# Mutating a nanobody against a Mesorhizobium RelE/ParE toxin

The target is a type II toxin-antitoxin system RelE/ParE family toxin from an unclassified Mesorhizobium.

Target sequence: MEHEVVFHPQAKVELEELYEHISERASPAIAWSFVAGIRDHCRSLSTFPARGTERTEIKPGLRIVGYRRTVSIAFAVENERVLILGIFYGGRNITPELFEERR

Starting nanobody, numbered sequentially along the chain: QVQLVESGGGLVQAGGSLRLSCAASGFISGVLIMAWYRQAPGKEREWVAAIEVIVDETRYADSVKGRFTISRDNAKNTVYLQMNSLKPEDTAVYYCNVRAGRRGRGAYDYWGQGTQVTVSA

This is the structural model for those sequences.
């Protein structure tokens, strides 16, 4: 059973910002490889999406998985899709306010 | 200095097809969007289609949905516009656009010189 992986507009913005951040500090090639890896990891949630840690206290249905110990991917599993709600780099504090408009 | 080069334009009869290509001559860091725009004589330049590169998602103007397909190759520096079921109102100069940098925060745009598409009745 496969779920469609859908990126929320804000998750796309966060990926773009991370690309720019890494590109400036390392190189465009390194930034692309890293960000493409995040995208591909998100897409792997199409199968076996009940991964990561449930964080219901932040938002009902929210799950978080890590990528390379530096990225947190926030997502929700819906009937036939996985909605990628956020991409958070470093030790960024993940709070309920971040998700108030992310549906 | 990076150059965008469009090709594939020309004259075609209504109902026909053309495939436009756009290639960058060098490296562009921070590419976020690859897009096609067009400008008919006496009209403002209008958006036609785009790829959001990181997530590889496509978007189309309502006037071309179902007829045009934007794509890119595995080399990642070339974008295509397949134009089918062409109409005289598709006649325009077609421009390749690459947007790099932070979207909505002072993004940098590269533009090609354009390729003419003429659709005769």
């Amino acid at each position: 059973m496969e779920h469609e992986v859908v990126f929320h507009p804000q998750a796309k913005v966060e990926l773009e910002e991370l690309y720019e951040h890494i590109s400036e500090r390392a190189s465009p090639a390194i930034a692309w490889s890293f960000v493409a890896g995040i995208r591909d990891h998100c897409r792997s949630l199409s199968t076996f999406p009940a991964r990561g840690t449930e964080r219901t206290e932040i938002k009902p249905g929210l799950r978080i998985v890590g990528y390379r110990r530096t990225v947190s991917i926030a997502f929700a599993v819906e009937n036939e899709r996985v909605l990628i709600l956020g991409i958070f780099y470093g030790g960024r504090n993940i709070t309920p306010e971040l998700f108030e408009e992310r549906r | 200095q990076v150059q965008l080069v469009e090709s594939g334009g020309g004259l075609v009869q209504a109902g026909g097809s053309l495939r436009l290509s756009c290639a960058a001559s060098g490296f562009i860091s921070g590419v976020l969007i690859m897009a096609w725009y067009r400008q008919a004589p006496g009209k403002e330049r209008e958006w036609v289609a785009a790829i959001e590169v990181i997530v590889d998602e496509t978007r189309y103007a309502d006037s071309v949905k179902g007829r045009f397909t934007i794509s890119r190759d595995n080399a990642k520096n070339t974008v295509y516009l397949q134009m089918n079921s062409l109409k005289p109102e598709d006649t325009a100069v077609y421009y390749c656009n690459v947007r790099a940098g932070r979207r909505g925060r002072g993004a940098y745009d590269y533009w090609g010189q354009g390729t003419q598409v003429t659709v005769s009745a």

All structures and binding changes here are computed predictions, not measurements.

## E52Q and V55D

With E52Q and V55D, the binder's predicted affinity falls sharply. In the starting CDR2, E52 forms a salt bridge with target K12, while V55 rests against target F7 and K12, its backbone hydrogen-bonded to target R43. The candidate cannot be placed reliably, but losing the bridge and putting a carboxylate beside an aromatic ring could both be costly.

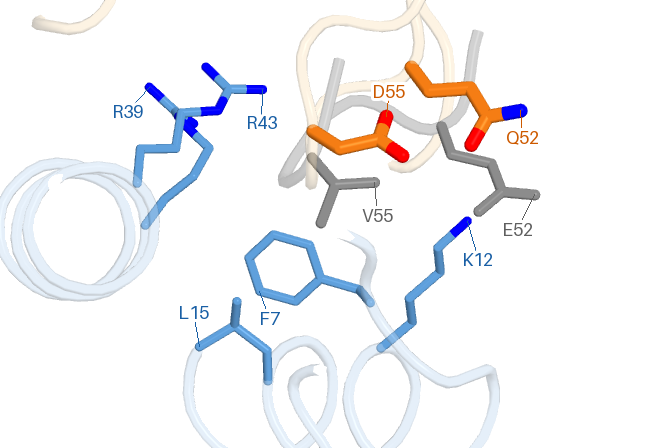
V55D and E52Q near target F7, K12 and R43, with old side chains gray, new ones orange and target residues blue. The close-ups each come from a single predicted structure, whose polar contacts are dashed; the text follows the consensus of the predictions, so the two can differ.

## F27S and V55R

Under F27S and V55R, predicted affinity moves downward. F27, in CDR1, has no lasting contact to lose, so suspicion falls on R55, which would bring positive charge near target K12 and R43. No dependable pose confirms this, and the starting design stays.

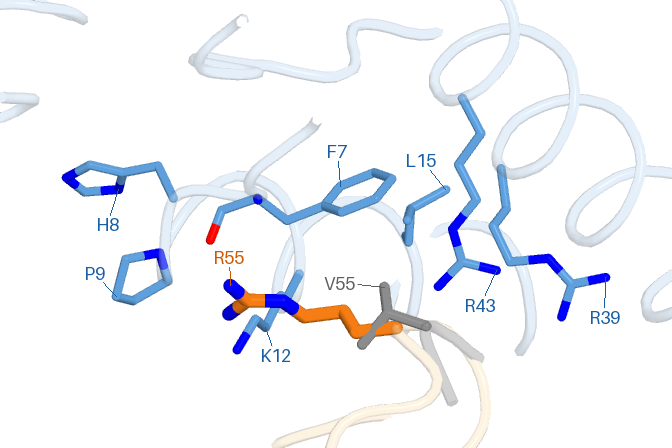
V55R laid onto the earlier pose, near target F7, K12 and R43.

## F27I and G101L

The binder bearing F27I and G101L is predicted to engage the target more tightly than the starting design does. Position 27 still makes no stable contact. In CDR3, G101 only grazes target E20, whereas L101 lies against both Y19 and E20, and binder I54 now reaches Y19 too. Leucine plausibly covers helix surface that glycine leaves bare. Both mutations carry forward.

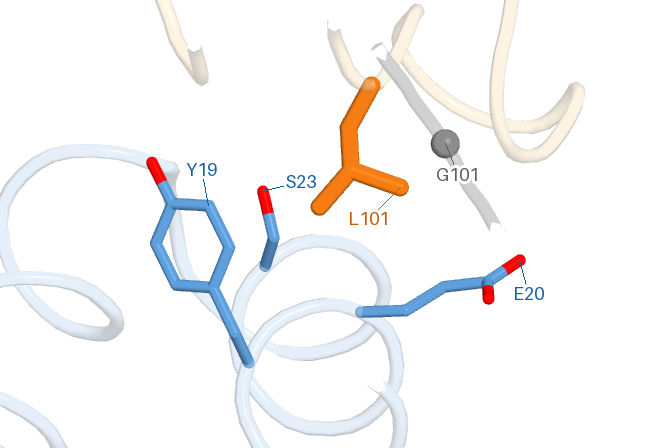
G101L beside target Y19, E20 and S23.

## E52M and E57L

Making E52M and E57L would probably compromise binding. Both CDR2 glutamates form salt bridges with target K12. Their replacements adopt a different pose, with M52 against target E16 and Y19, and L57 against K12, V13 and E16. Nonpolar contact apparently does not repay the lost charge pairing.

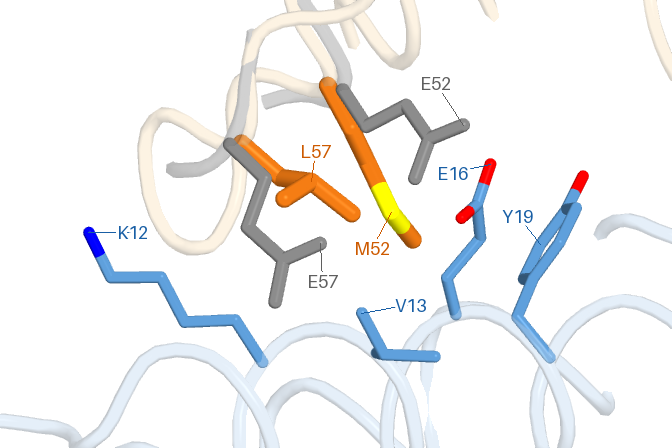
E57L and E52M near target K12, V13, E16 and Y19, with the old binder laid onto the new pose.

## E52Y and E57W

Through E52Y and E57W, predicted affinity drops steeply. The same salt bridges to target K12 are removed, this time by bulky aromatics, and no trustworthy pose emerges. Together, these two candidates suggest that the lysine needs an acidic partner.

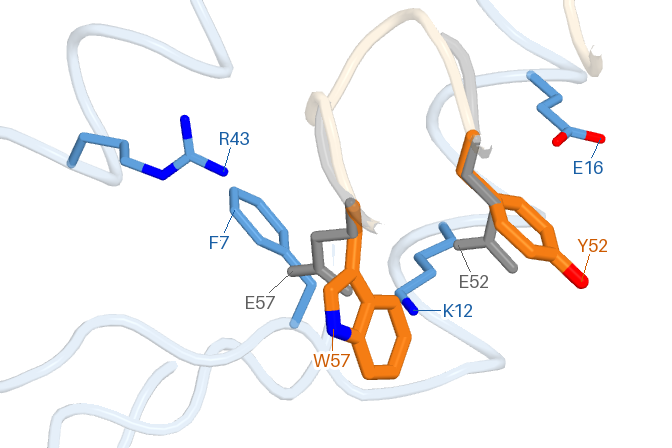
E57W and E52Y laid onto the earlier pose, near target K12 and E16.

## L32R and V55F

Under L32R and V55F, predicted affinity climbs sharply. In CDR1, L32 touches only target Y19. R32 keeps that contact, lies along target E16 and forms salt bridges with E16 and E20, whose spacing puts them on one helix face. F55 retains target F7 and K12 and extends to L15, though the backbone bond to R43 goes.

Elsewhere, the backbone of binder V31 gains a hydrogen bond to target Y19, and binder I54 leaves target W32. Binder E52 loses its bridge to K12 and sits near the like-charged E16, while binder E57 keeps its bridge. Better charge matching and fuller nonpolar contact may both contribute, and both mutations carry forward.

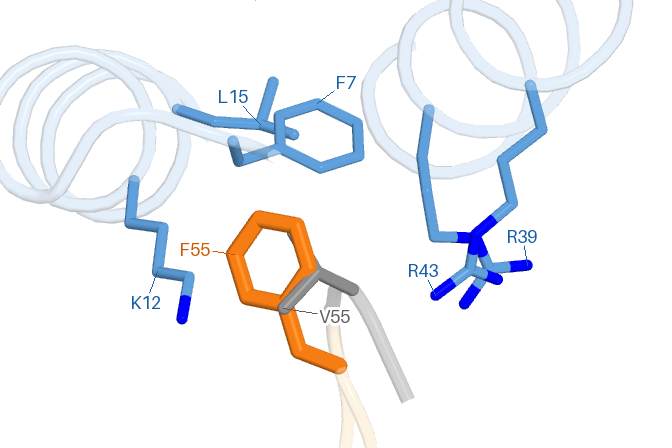
V55F among target F7, K12, L15, R39 and R43.

## R32K and I54F

The binder bearing R32K and I54F is expected to bind far less tightly than the best design so far, and has no reliable pose. I54, in CDR2, nestles among target L15, E16, Y19 and V35, its backbone bonded to R39, and a rigid ring may not fit there. Lysine keeps the charge of binder R32 but may span target E16 and E20 less well than arginine's broad guanidinium group.

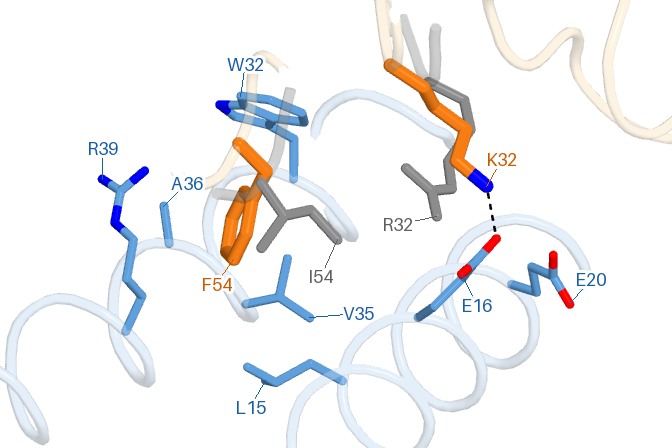
I54F and R32K near target L15, E16, E20, V35 and R39.

## R32N and G104L

Making R32N and G104L would probably weaken binding greatly. Short, neutral N32 loses the salt bridges to target E16 and E20 and only brushes Y19. In CDR3, G104 hydrogen-bonds through its backbone to target E24, which L104 scarcely reaches. Glycine may permit a close approach that leucine prevents.

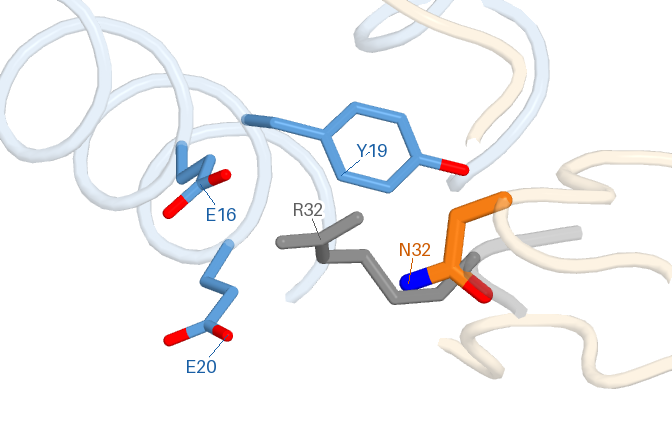
R32N beside target E16, Y19 and E20.

## R32Y and R105N

With R32Y and R105N, predicted affinity falls. Y32 still lies against target E16 and Y19 and hydrogen-bonds to E20, but cannot form salt bridges. In CDR3, N105 gives up a marginal contact with target E24. Binder F55 gains contact with target R39, apparently too little to offset the lost charges.

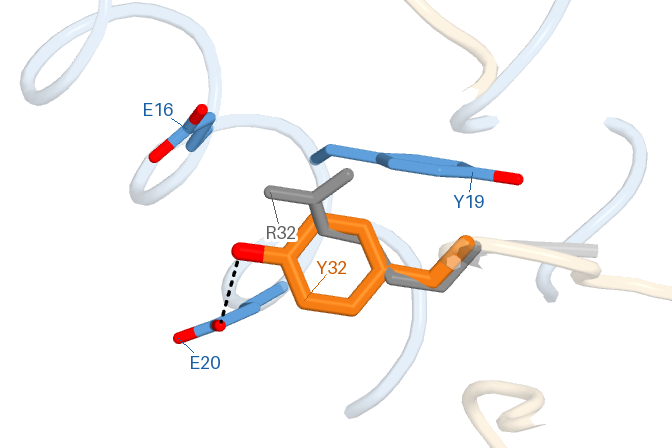
R32Y beside target E16, Y19 and E20.

## E57W and L101T

Under E57W and L101T, predicted affinity plunges. W57 removes the remaining salt bridge to target K12, and the smaller, polar T101 probably covers target Y19, E20 and S23 less well than leucine does. Without a credible pose, both explanations remain inferences.

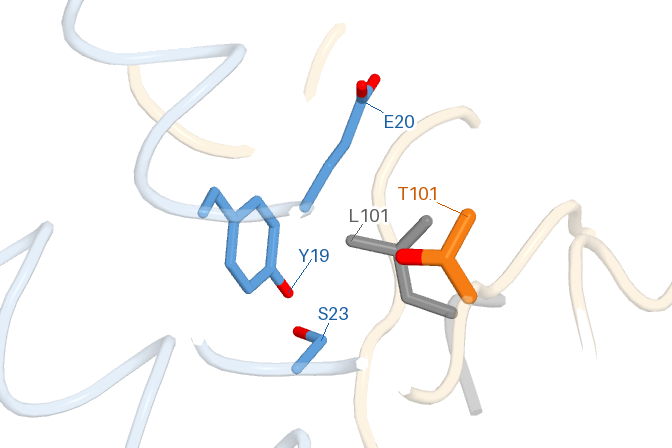
L101T laid onto the earlier pose, near target Y19, E20 and S23.

## G30F and V31F

The binder bearing G30F and V31F is predicted to hold the target far more weakly than the best design so far. Both original CDR1 residues hydrogen-bond to target Y19 through their backbones. The pose shifts, with F30 against target Y19 and E20 and F31 out of steady contact. Binder R32 loses Y19 and its bridge to E20. Binder E52 regains target K12, among other gains, but the rings seem to displace a well-seated loop.

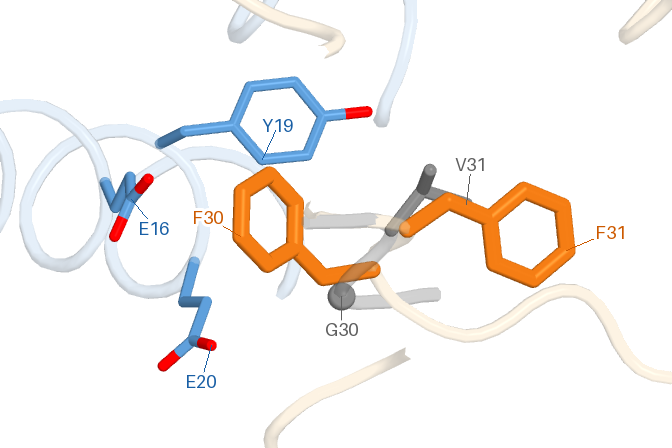
G30F and V31F near target E16, Y19 and E20, with the old binder laid onto the new pose.

## S29F and R102H

Making S29F and R102H would probably cost much of the binding. S29 (CDR1) and R102 (CDR3) only skim the target around P28. F29 settles against target A29, while H102 remains marginal. The losses lie elsewhere: binder V31 loses its bond to target Y19, binder V53 leaves target W32, and binder E57 lies less closely against target K12. Changes at the rim can apparently unsettle the center.

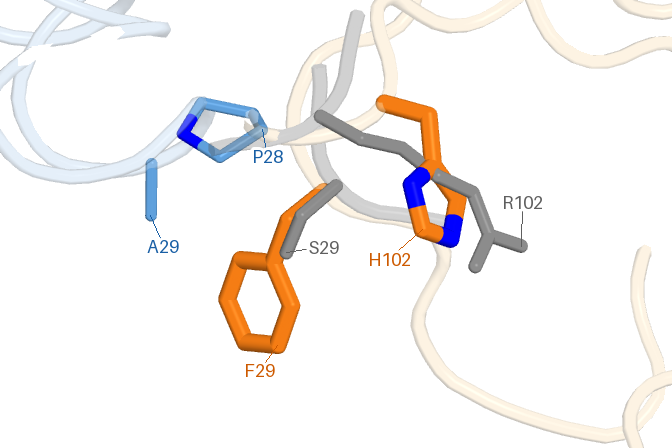
S29F and R102H near target P28 and A29.

## I54L and G104L

Through I54L and G104L, predicted affinity declines steeply, and the model finds no convincing pose. Leucine matches isoleucine in size but branches differently, which may matter between target L15, Y19 and V35. However, G104L again threatens the backbone bonds to target E24, so I54L alone cannot be blamed.

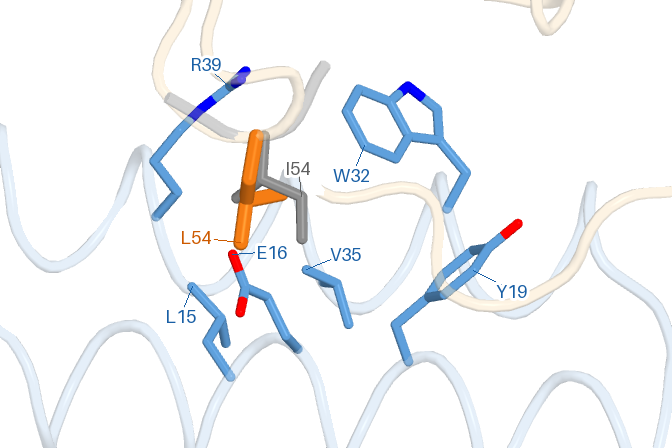
I54L among target L15, E16, Y19 and V35.

## S29D and V53A

Under S29D and V53A, predicted affinity moves upward. D29 grazes target P28 and A29 just as serine does, and A53, in CDR2, still rests against target W32. These unchanged contacts do not explain the gain. Both mutations carry forward.

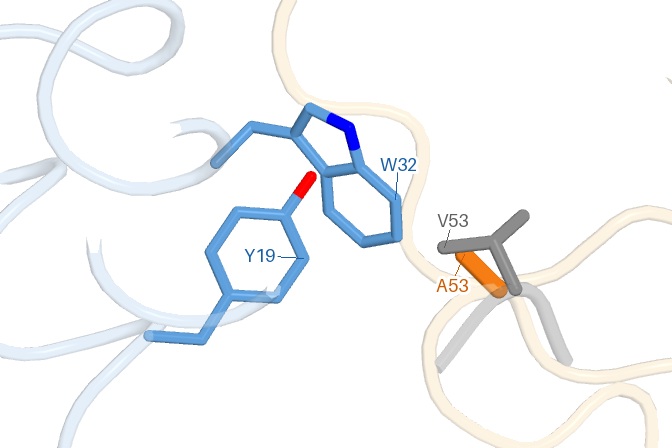
V53A near target W32 and Y19.

## F55I and L101G

The binder bearing F55I and L101G is expected to bind far more loosely than the best design so far. I55 keeps target F7 and K12 and recovers the backbone bond to R43, but misses L15. G101 loses target Y19 and S23 and only grazes E20. As the pose shifts, binder D29 hydrogen-bonds to Y19 and S23, but binder V31 loses its bond to Y19 and binder R32 no longer lies against E16 or Y19. The larger side chains may hold CDR1 in register.

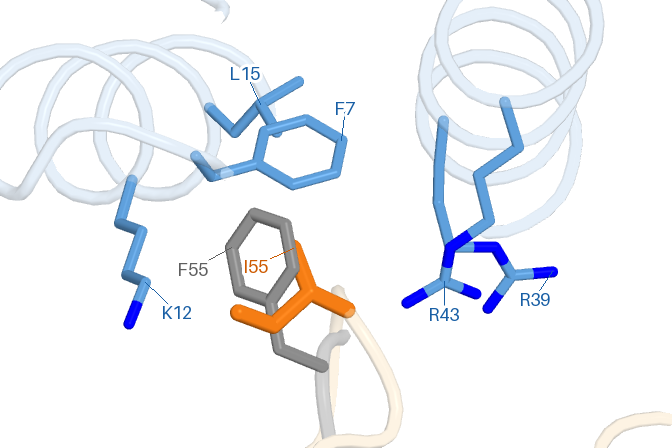
F55I near target F7, K12, L15 and R43.

## D29F and L101G

Making D29F and L101G would probably impair binding severely. F29 leans on target P28, while G101 again gives up Y19 and S23. The pose shifts, and despite new contacts such as binder R102 with target E20, binder G30 and V31 lose their backbone bonds to Y19. Both returns to glycine coincide with a displaced CDR1, suggesting an anchoring role for L101.

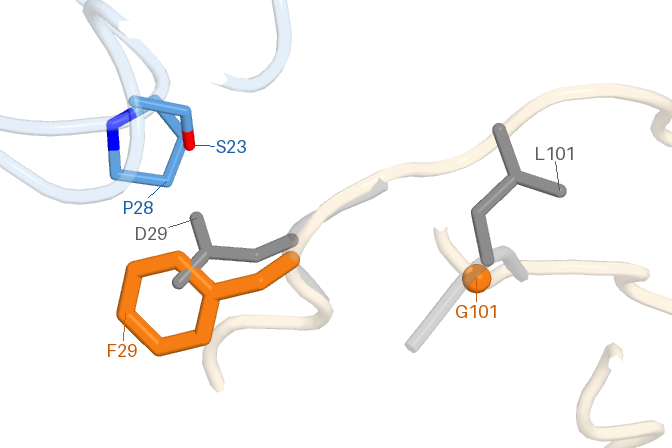
L101G and D29F near target S23 and P28, with the old binder laid onto the new pose.

## The resulting design

The best design overall carries F27I, S29D, L32R, V53A, V55F and G101L. It has a confidently modelled interface and is predicted to bind far more tightly than the starting nanobody.

Final sequence: QVQLVESGGGLVQAGGSLRLSCAASGIIDGVRIMAWYRQAPGKEREWVAAIEAIFDETRYADSVKGRFTISRDNAKNTVYLQMNSLKPEDTAVYYCNVRALRRGRGAYDYWGQGTQVTVSA

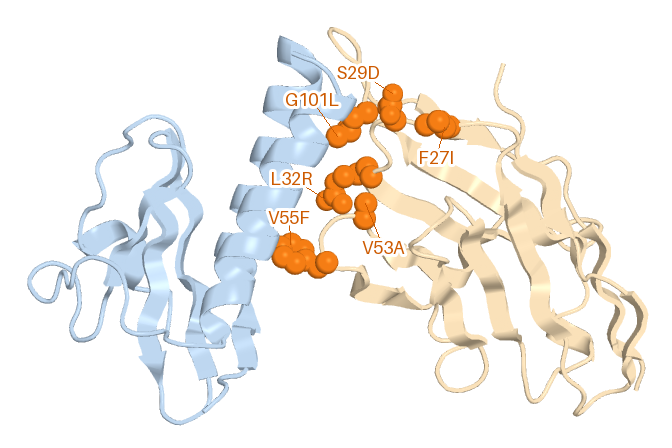
The final complex, with the target pale blue, the binder pale orange and side chains that differ from the start as orange spheres.

## What this target wants from a binder

The predictions favor a binder that matches the charges along the target helix running from K12 to E24. That means arginine at binder position 32 for target E16 and E20, and glutamate at 57 for target K12.

They also favor nonpolar side chains of particular shapes: I54 among target L15, Y19 and V35, F55 against target F7, K12 and L15, and L101 over target Y19, E20 and S23. Alanine at 53 suffices against target W32. Binder G30, V31 and G104 supply backbone hydrogen bonds to target Y19 and E24, and R103 bonds to the backbone of target A26.

The predictions disfavor charge at binder position 55, removing the acidic partner of target K12, replacing R32 or I54, shrinking L101, and adding bulk at 29–31 or 104. Because every candidate pairs two mutations, each single-position preference remains an inference.